The target is the bacterial protein BsSco: MKMKFGFSLLLILLISAGCGSKDVEELSAINQHGEQVSVPKEYAGDYWVADFIFTNCETVCPPMTGNMSRLQAQLQEEGLDIQLVSVSVDPENDTQDKLLAFAENYQPDFEHWDFLTGYSYQDVKEWSIKSFQSPVKKMEDSNQVAHGTSFFLVGPDGNIQETYSGTKADSVTKIVEDLKKLKE

The starting nanobody, numbered sequentially along its chain, is: QVKLEESGGGSVQTGGSLRLTCAASGRTSDNWTYGWFRQAPGKEREFVSGIGSDPSITGYADSVKGRFTISRDNAKNTVDLQMNSLKPEDTAIYYCAATLDFLEFDLRGLYLYWGQGTQVTVSS

Backbone model:
Amino acid sequence: MKMKFGFSLLLILLISAGCGSKDVEELSAINQHGEQVSVPKEYAGDYWVADFIFTNCETVCPPMTGNMSRLQAQLQEEGLDIQLVSVSVDPENDTQDKLLAFAENYQPDFEHWDFLTGYSYQDVKEWSIKSFQSPVKKMEDSNQVAHGTSFFLVGPDGNIQETYSGTKADSVTKIVEDLKKLKE
Amino acid sequence: QVKLEESGGGSVQTGGSLRLTCAASGRTSDNWTYGWFRQAPGKEREFVSGIGSDPSITGYADSVKGRFTISRDNAKNTVDLQMNSLKPEDTAIYYCAATLDFLEFDLRGLYLYWGQGTQVTVSS
């Protein structure tokens, strides 16, 4: 009994340390400038915020990307250089040039904001489901892709810390507050 | 993992009411979309109603609009389906489903988690 409790406590502590495990699987991508990006390795060692988008999105991507833009501005006001990552779920259509043109509508600081493509639709669908438990489905009779509308706060070790609505403006304040708390 | 458990099913007469509840447990989130689906004998599972992380964003199948109301309680991690003016064609097994937020509530393939279902029987 006592040895089993001590062993179980040590095991829980080792799992909590989590050194060899991470939620976000590897994705080899190209950003809006044509640069190679290996997710999550590129962003390891600090917190980063991810969402899913595509350039032909007629519904949620404008408010979501507007909220990411507001998030970036507020993080900079707080002196936090947090990486933002917007992952295309329509990579065969979303070339780096299309992502760049889309992004420029939101006054991005590209030093801390990547827009990713360069993988297959099947790769990002599997990656999104496995890493973020976020669904992706290309719609049969349109150029639309159904996808999750959340923002994901990812930790330095590639583990998802929290999820937020990408369409609610108050998520921006909440993410900033949470990041200030986590980074103190 | 997430677990969804439906309750509130049963038998009622035509014109009656039932309230279904879906209780979510495990690693849940306020940022989830919930859906109700149903499967009548010999038919495919079909969409009934959905509710987003914003509870004012809801969807209904045409066959239930005006009779069914979906709502959620994030403090209890529950989603309710109030079913009024029930008809024999509403007889089915009702399933709760959930995943991280999205807008296309009627797309069954987007839901990652499913309950075991609860039977609703509406007699003539």

Every structure and binding outcome here comes from computational prediction, not from measurement.

We begin with S53H/D54W/L100T/E104F, which is predicted to bind much more weakly than the starting design, our parent sequence. In the parent's CDR3, Leu100 rests against target Phe152 and Glu104 against target Ala146. In CDR2, Ser53 only grazes target Lys168, and Asp54 has no steady partner. The variant cannot be placed reliably on the target, so its new contacts are unknown. Trading leucine for a smaller, polar threonine beside an aromatic ring is one plausible cost. We keep the parent.

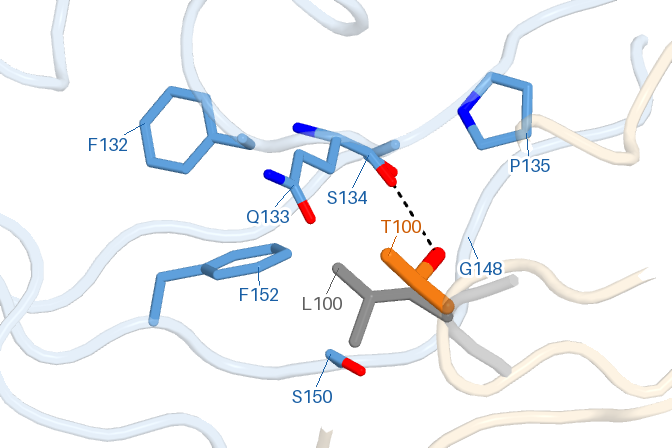
Binder replacement L100T near target Phe132, Ser150 and Phe152, with the old side chain gray, the new one orange and target residues blue. Each close-up shows one of several predicted models, with close polar atoms joined by dashes; only those that persist from model to model count as bonds in the text.

The next step, S53A/D101Y/L103P/L112Y, also gives far weaker predicted binding. The parent's Asp101 hydrogen-bonds through its backbone to target Thr149, while Leu103 meets target Val60 and Leu112 meets target Gln133. No dependable arrangement emerges for the variant. Proline restricts the backbone and might disturb the nearby pairing with Thr149, but any of the four replacements could be responsible.

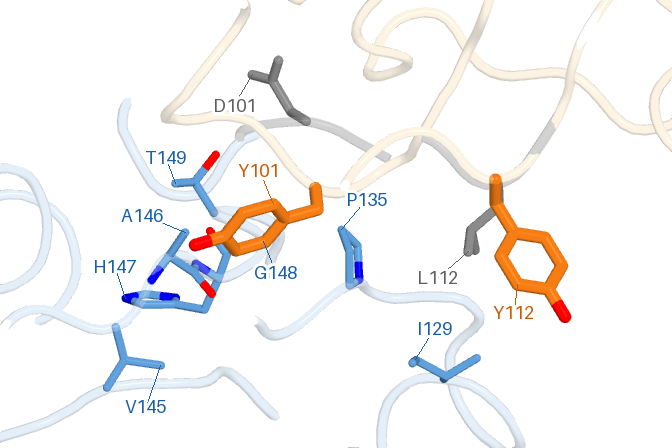
D101Y/L112Y laid onto the parent's pose, near target Ile129, Pro135 and Thr149.

With L100Y/L112I, the nanobody is expected to bind much more weakly. These two CDR3 leucines lie against target Phe152 and Gln133, and without them the binding mode is uncertain. Tyrosine adds bulk and a hydroxyl, and isoleucine moves the branch next to the backbone. Both remain largely hydrophobic, which suggests that shape matters at one or both positions.

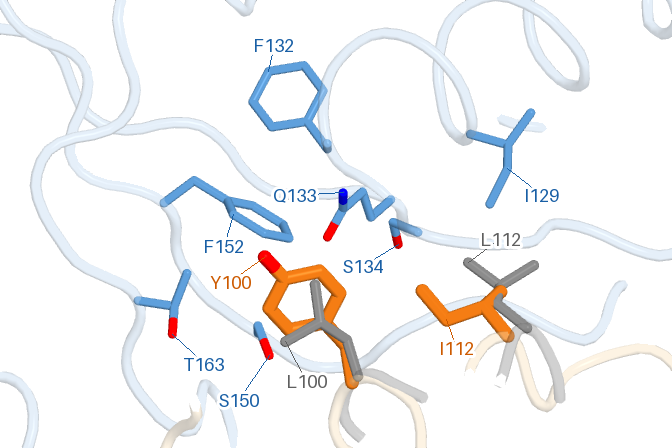
L100Y/L112I with target Ile129, Gln133, Phe152 and Thr163.

Now take N31H/L100R/L107P/L112F, for which predicted binding falls sharply. In the parent sequence, Asn31 of CDR1 brushes target Ser150 and the strand from Thr163 to Ser165, and Leu107 leans on target Met139. We have no trustworthy view of the new contacts. Arginine would bring a charge toward target Phe152, and proline could reshape CDR3, though neither effect is isolated.

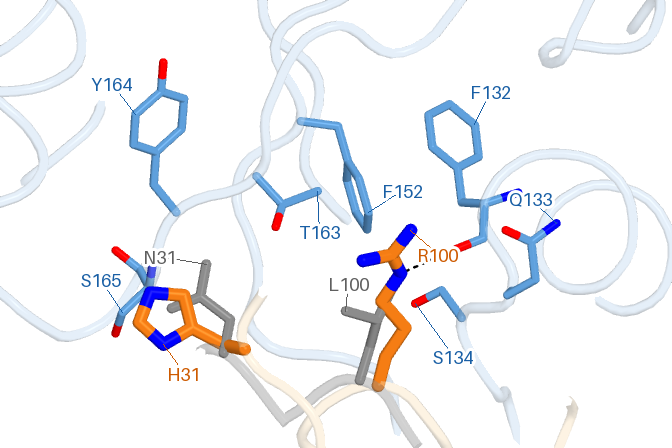
L100R/N31H beside target Phe152, Thr163, Tyr164 and Ser165.

L100K/F102W is likewise modelled to bind far more weakly. Binder Phe102 normally sits against Pro135 in a target loop, a common pairing of an aromatic ring with proline, while Leu100 covers target Phe152. The variant finds no clear position. A charged lysine may suit this nonpolar patch poorly, or the larger tryptophan may not fit.

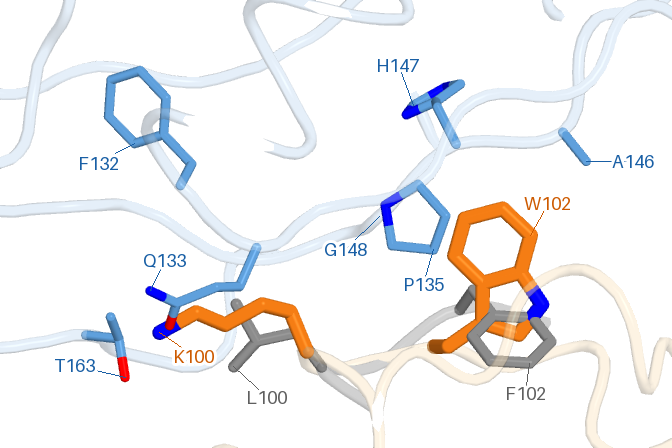
L100K/F102W among target Phe132, Pro135, Ala146 and His147.

The step N31W/S53Y leads to much weaker computed binding. It leaves CDR3 intact and puts large aromatics where small polar residues lightly touched the target's Thr163 to Ser165 strand and Lys168. The resulting complex is too uncertain to read, but crowding is a possibility: a light contact need not mean spare room.

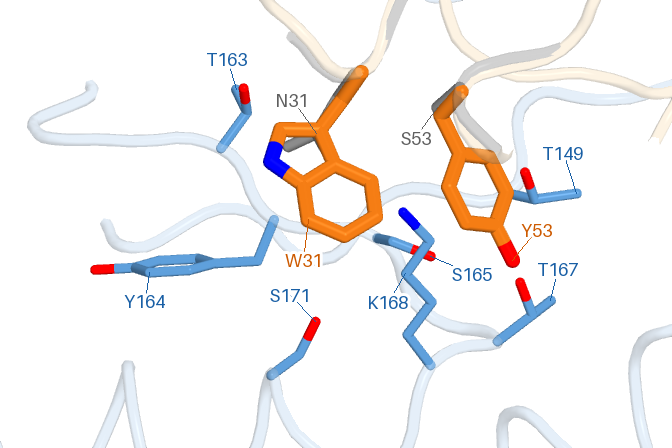
N31W/S53Y superimposed on the parent's pose, with target Thr163, Tyr164, Ser165 and Lys168.

For F102P/L112D, the prediction is again much weaker binding. Proline removes the ring that lay on target Pro135, and aspartate puts a short, charged group where leucine met target Gln133. Loss of nonpolar surface is a reasonable inference, although there is no reliable structure to confirm it.

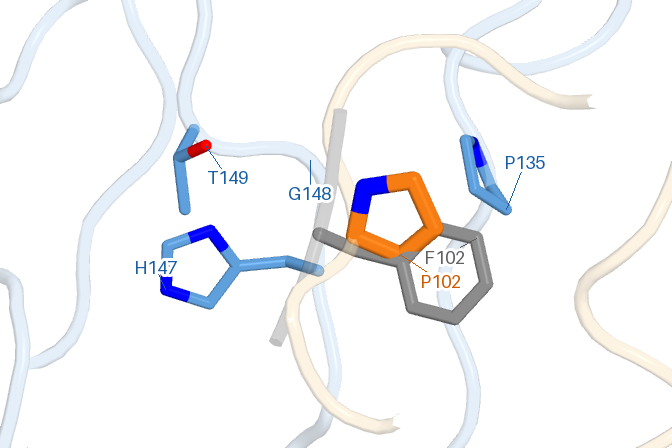
F102P laid onto the parent's pose, beside target Pro135, His147, Gly148 and Thr149.

T99N/L107E/L110I/Y113I is predicted to bind far more weakly too. In the parent, Thr99 touches target Pro135, Leu107 touches target Met139, and Leu110 spans target Pro135, Lys137 and Ala146. Binder Tyr113 hydrogen-bonds to target Gln133, which an isoleucine side chain cannot do. Several CDR3 contacts are at risk together, and the variant's uncertain placement leaves us unable to separate them.

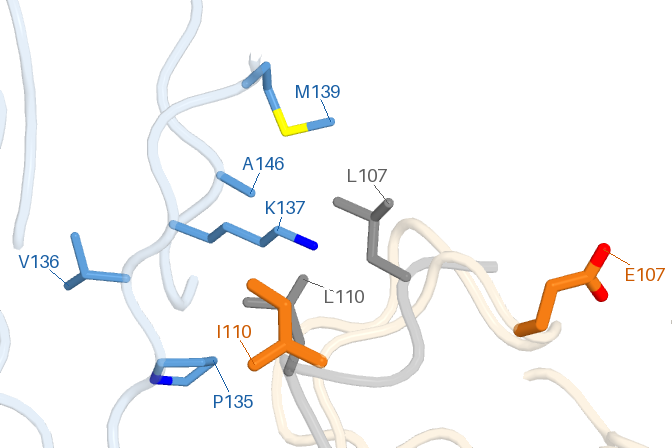
L110I/L107E near target Pro135, Lys137, Met139 and Ala146.

Next comes D54S/D101E/E104F/L112K, with a large drop in expected binding. Three of these positions contact the target in the parent: Asp101 at Thr149, Glu104 at Ala146 and Leu112 at Gln133. The step removes two negative charges, adds a positive one and lengthens the acid at position 101. Without a settled complex, the contacts cannot tell us which change matters.

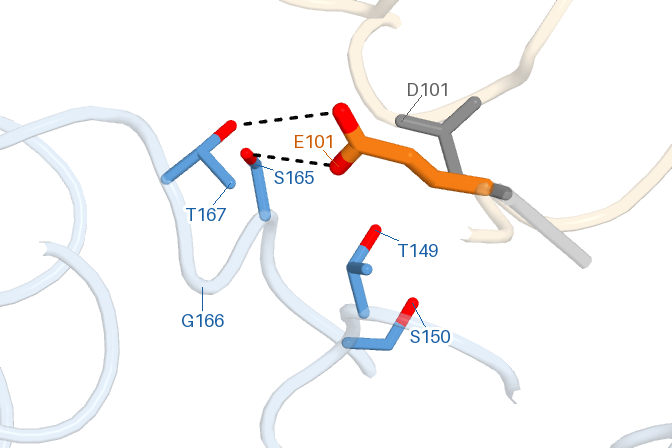
D101E with target Thr149, Ser150, Ser165 and Thr167.

The pair L100M/D101V is computed to bind much more weakly, and its position on the target is unresolved. Methionine is more flexible than the leucine that met target Phe152. Valine retains the backbone groups that bonded to target Thr149, but its branching and lack of charge might alter the loop's shape. The starting design remains our parent sequence.

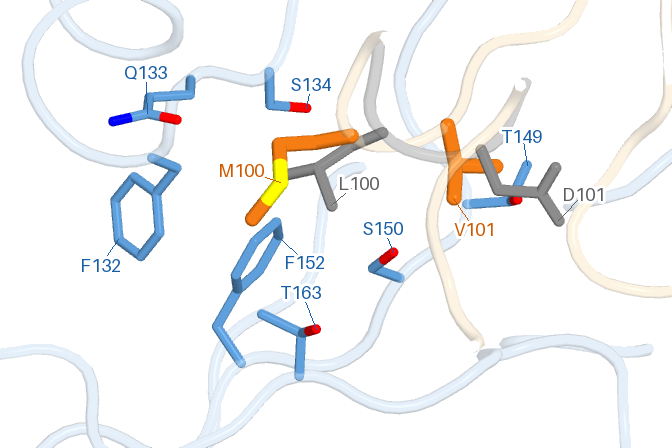
L100M/D101V beside target Thr149, Ser150, Phe152 and Thr163.

S53W/L110F leaves predicted binding about the same. Where serine hardly reached the target, Trp53 lies against Lys168 and hydrogen-bonds to Ser165 and Thr167. Binder Phe110 keeps leucine's partners and adds target Val136 and His147. Elsewhere, binder Asp101 gains hydrogen bonds to target Thr149 and Ser165, while Thr99 loses its packing against target Pro135. The contacts do not explain why these additions bring no net benefit, and neither replacement is carried forward.

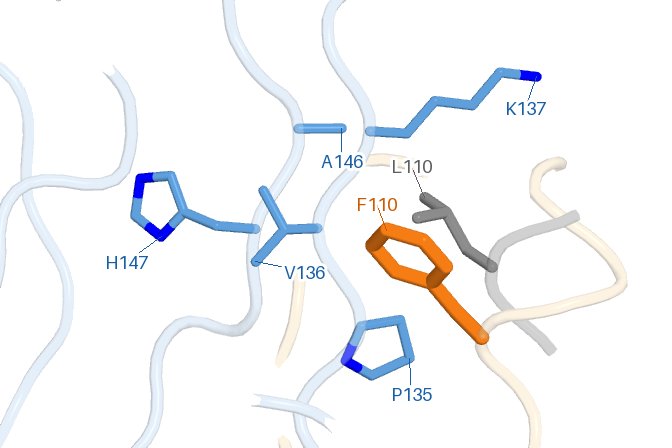
L110F with target Pro135, Val136, Lys137, Ala146 and His147.

With N31L/L112F, the nanobody is predicted to bind much more tightly. Leu31 settles against target Thr163, Tyr164 and Ser165, the strand that asparagine only skimmed. Phe112 keeps the contact with target Gln133 and extends to Ile129 and Pro135, although binder Thr99 loosens from that proline. Leucine is close to asparagine in size and may cover the strand without the cost of burying an amide. We cannot divide the credit, and both replacements enter the new parent sequence.

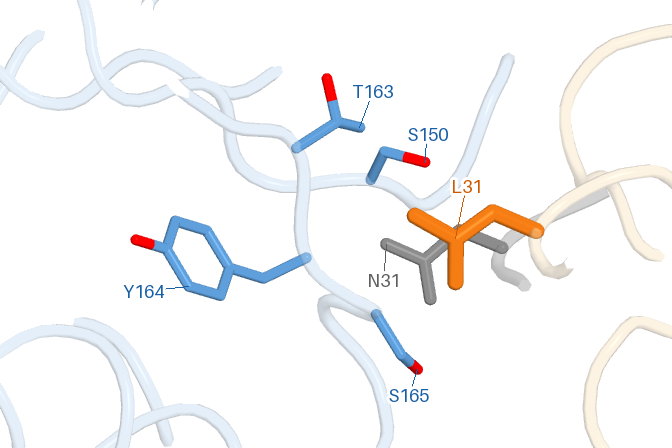
N31L beside target Ser150, Thr163, Tyr164 and Ser165.

Against this parent, L31P/L110Y is expected to bind far more weakly. Pro31 touches the same strand residues as leucine. Tyr110 gives up target Ala146 but hydrogen-bonds to target Lys125 and the backbone of Val136, and binder Phe102 picks up target Ala146 and His147. However, binder Asp30 now lies near target Glu162. Repulsion between these acids, or strain from proline in CDR1, may outweigh the added bonds. The parent stays.

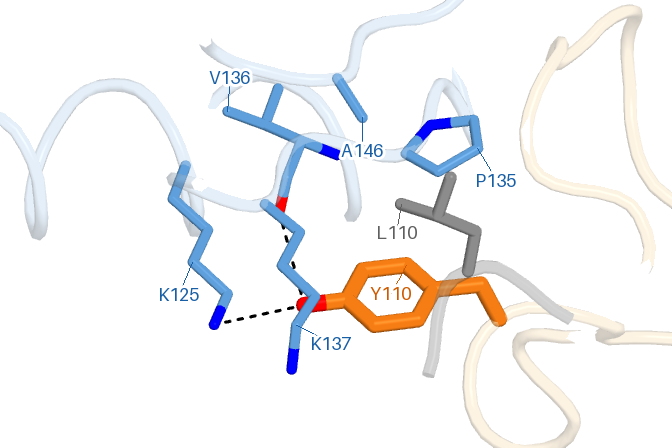
L110Y among target Lys125, Pro135, Val136, Lys137 and Ala146.

L31V/F112I also weakens modelled binding greatly, leaving no convincing arrangement of the two proteins. Both new side chains are smaller and branch next to the backbone. Valine may fall short of the target strand that Leu31 covers, and isoleucine may fit poorly beside target Gln133 and Pro135. Neither is kept.

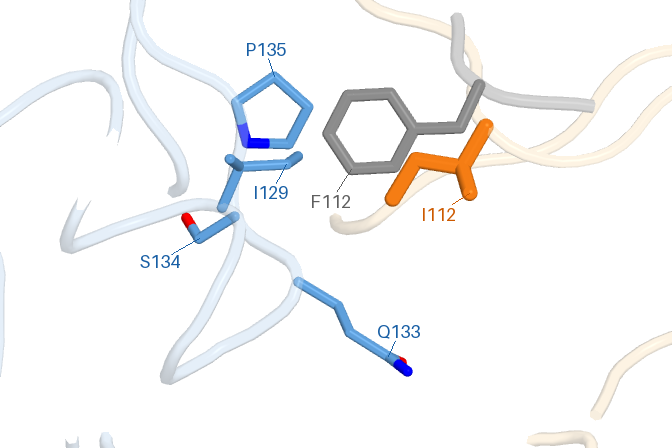
F112I near target Ile129, Gln133, Ser134 and Pro135.

The step D101G/E104Y yields much weaker predicted binding. In the parent, Asp101 pairs backbone to backbone with target Thr149, and Glu104 lies against target Met139 and Ala146. The variant's contacts cannot be assigned. Glycine could make this stretch of CDR3 too flexible, and the loss of two acids or the bulk of tyrosine could also contribute.

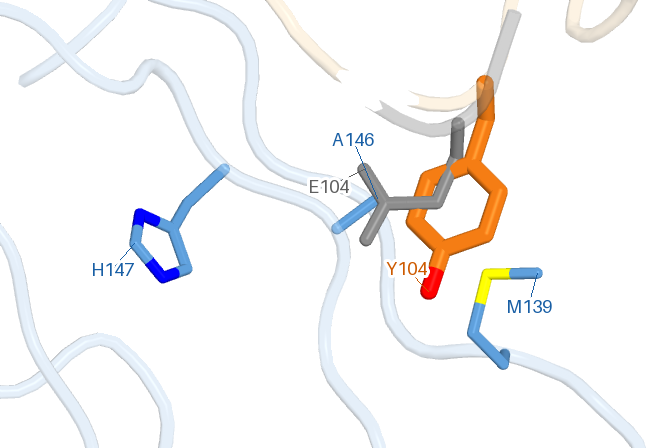
E104Y with target Met139, Ala146 and His147.

T99V/L110V is computed to bind more tightly. Val99 has a methyl in place of threonine's hydroxyl, and it rests against target Pro135, which threonine only grazed in the parent. The smaller Val110 keeps Pro135 but lets go of target Val136, Lys137 and Ala146. Elsewhere, binder Asp101 gains hydrogen bonds to target Thr149 and Ser150, and Phe102 reaches target Ala146, while Leu103 loses target Val60 and Phe112 loses Pro135. This spread of changes suggests that CDR3 reseats itself. Both valines join the parent sequence.

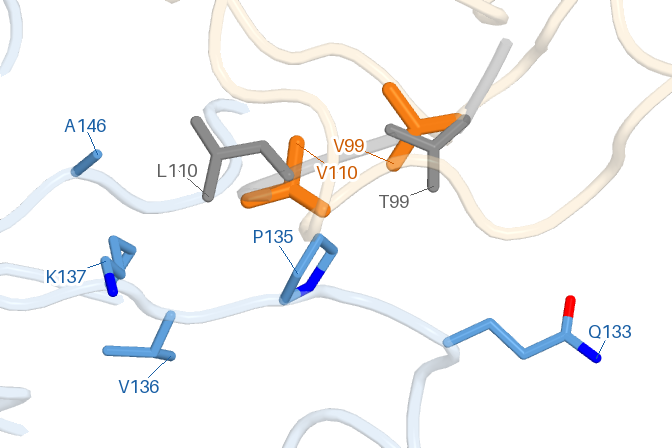
L110V/T99V beside target Gln133, Pro135, Lys137 and Ala146.

For S53I/D101E/G109S/F112L, the prediction is tighter binding, and all four replacements are kept. Ile53 lies against target Lys168, where serine had no steady contact. Glu101 preserves the backbone bonds to target Thr149 and exchanges the bond to Ser150 for bonds to Thr149, Ser165 and Thr167, plausibly through its longer reach. Ser109 just touches target Lys137, where glycine had no lasting partner, and Leu112 meets both target Gln133 and Pro135. Binder Leu31 loses target Ser165. Recall that D101E earlier belonged to a variant with far weaker predicted binding, so a group's outcome is no verdict on each member.

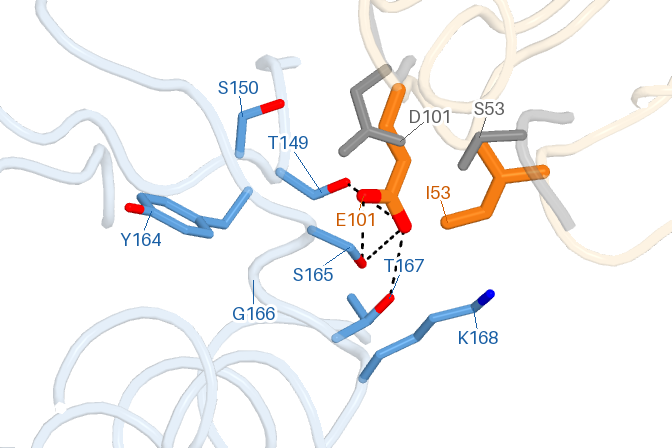
D101E/S53I with target Thr149, Ser150, Ser165, Thr167 and Lys168.

The best design overall carries N31L/S53I/T99V/D101E/G109S/L110V. Its interface is confidently modelled, and it is predicted to bind much more tightly than the start.

Its sequence is: QVKLEESGGGSVQTGGSLRLTCAASGRTSDLWTYGWFRQAPGKEREFVSGIGIDPSITGYADSVKGRFTISRDNAKNTVDLQMNSLKPEDTAIYYCAAVLEFLEFDLRSVYLYWGQGTQVTVSS

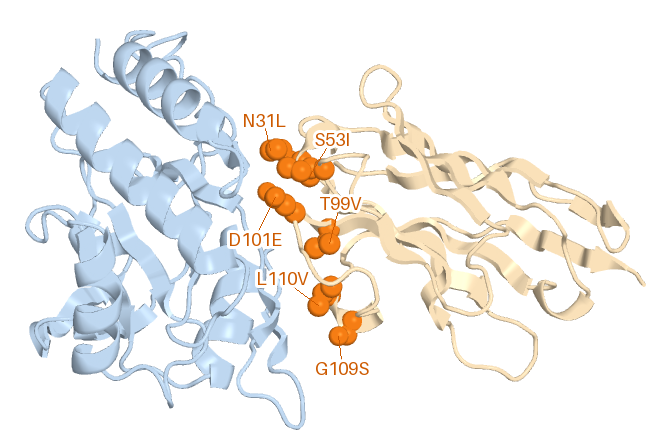
The whole final complex, with BsSco pale blue, the nanobody pale orange and the side chains that differ from the start as orange spheres.

So what does BsSco want from a binder? The predictions favor a largely nonpolar CDR3 surface around target Pro135, supplied by Val99, Phe102, Val110 and Leu112, with phenylalanine also accepted at 112. Leu100 covers target Phe152 and Thr163. At position 101 they favor an acid whose backbone pairs with target Thr149, with glutamate also reaching Ser165 and Thr167. Around this core, binder Leu103, Glu104 and Leu107 meet target Thr59, Ala146 and Met139 respectively, and Tyr113 hydrogen-bonds to target Gln133. Outside CDR3, the favored side chains are medium-sized and aliphatic: Leu31 on target Thr163 and Tyr164, and Ile53 on target Lys168.

The predictions argue against replacing Leu100, introducing proline at these loop contacts, removing the acids at 101 and 104, or putting a charge or isoleucine at 112. Each of those changes came with others, so the warnings are inferences. On this surface, predicted binding seems to depend more on how well a side chain fits than on how much of the target it touches.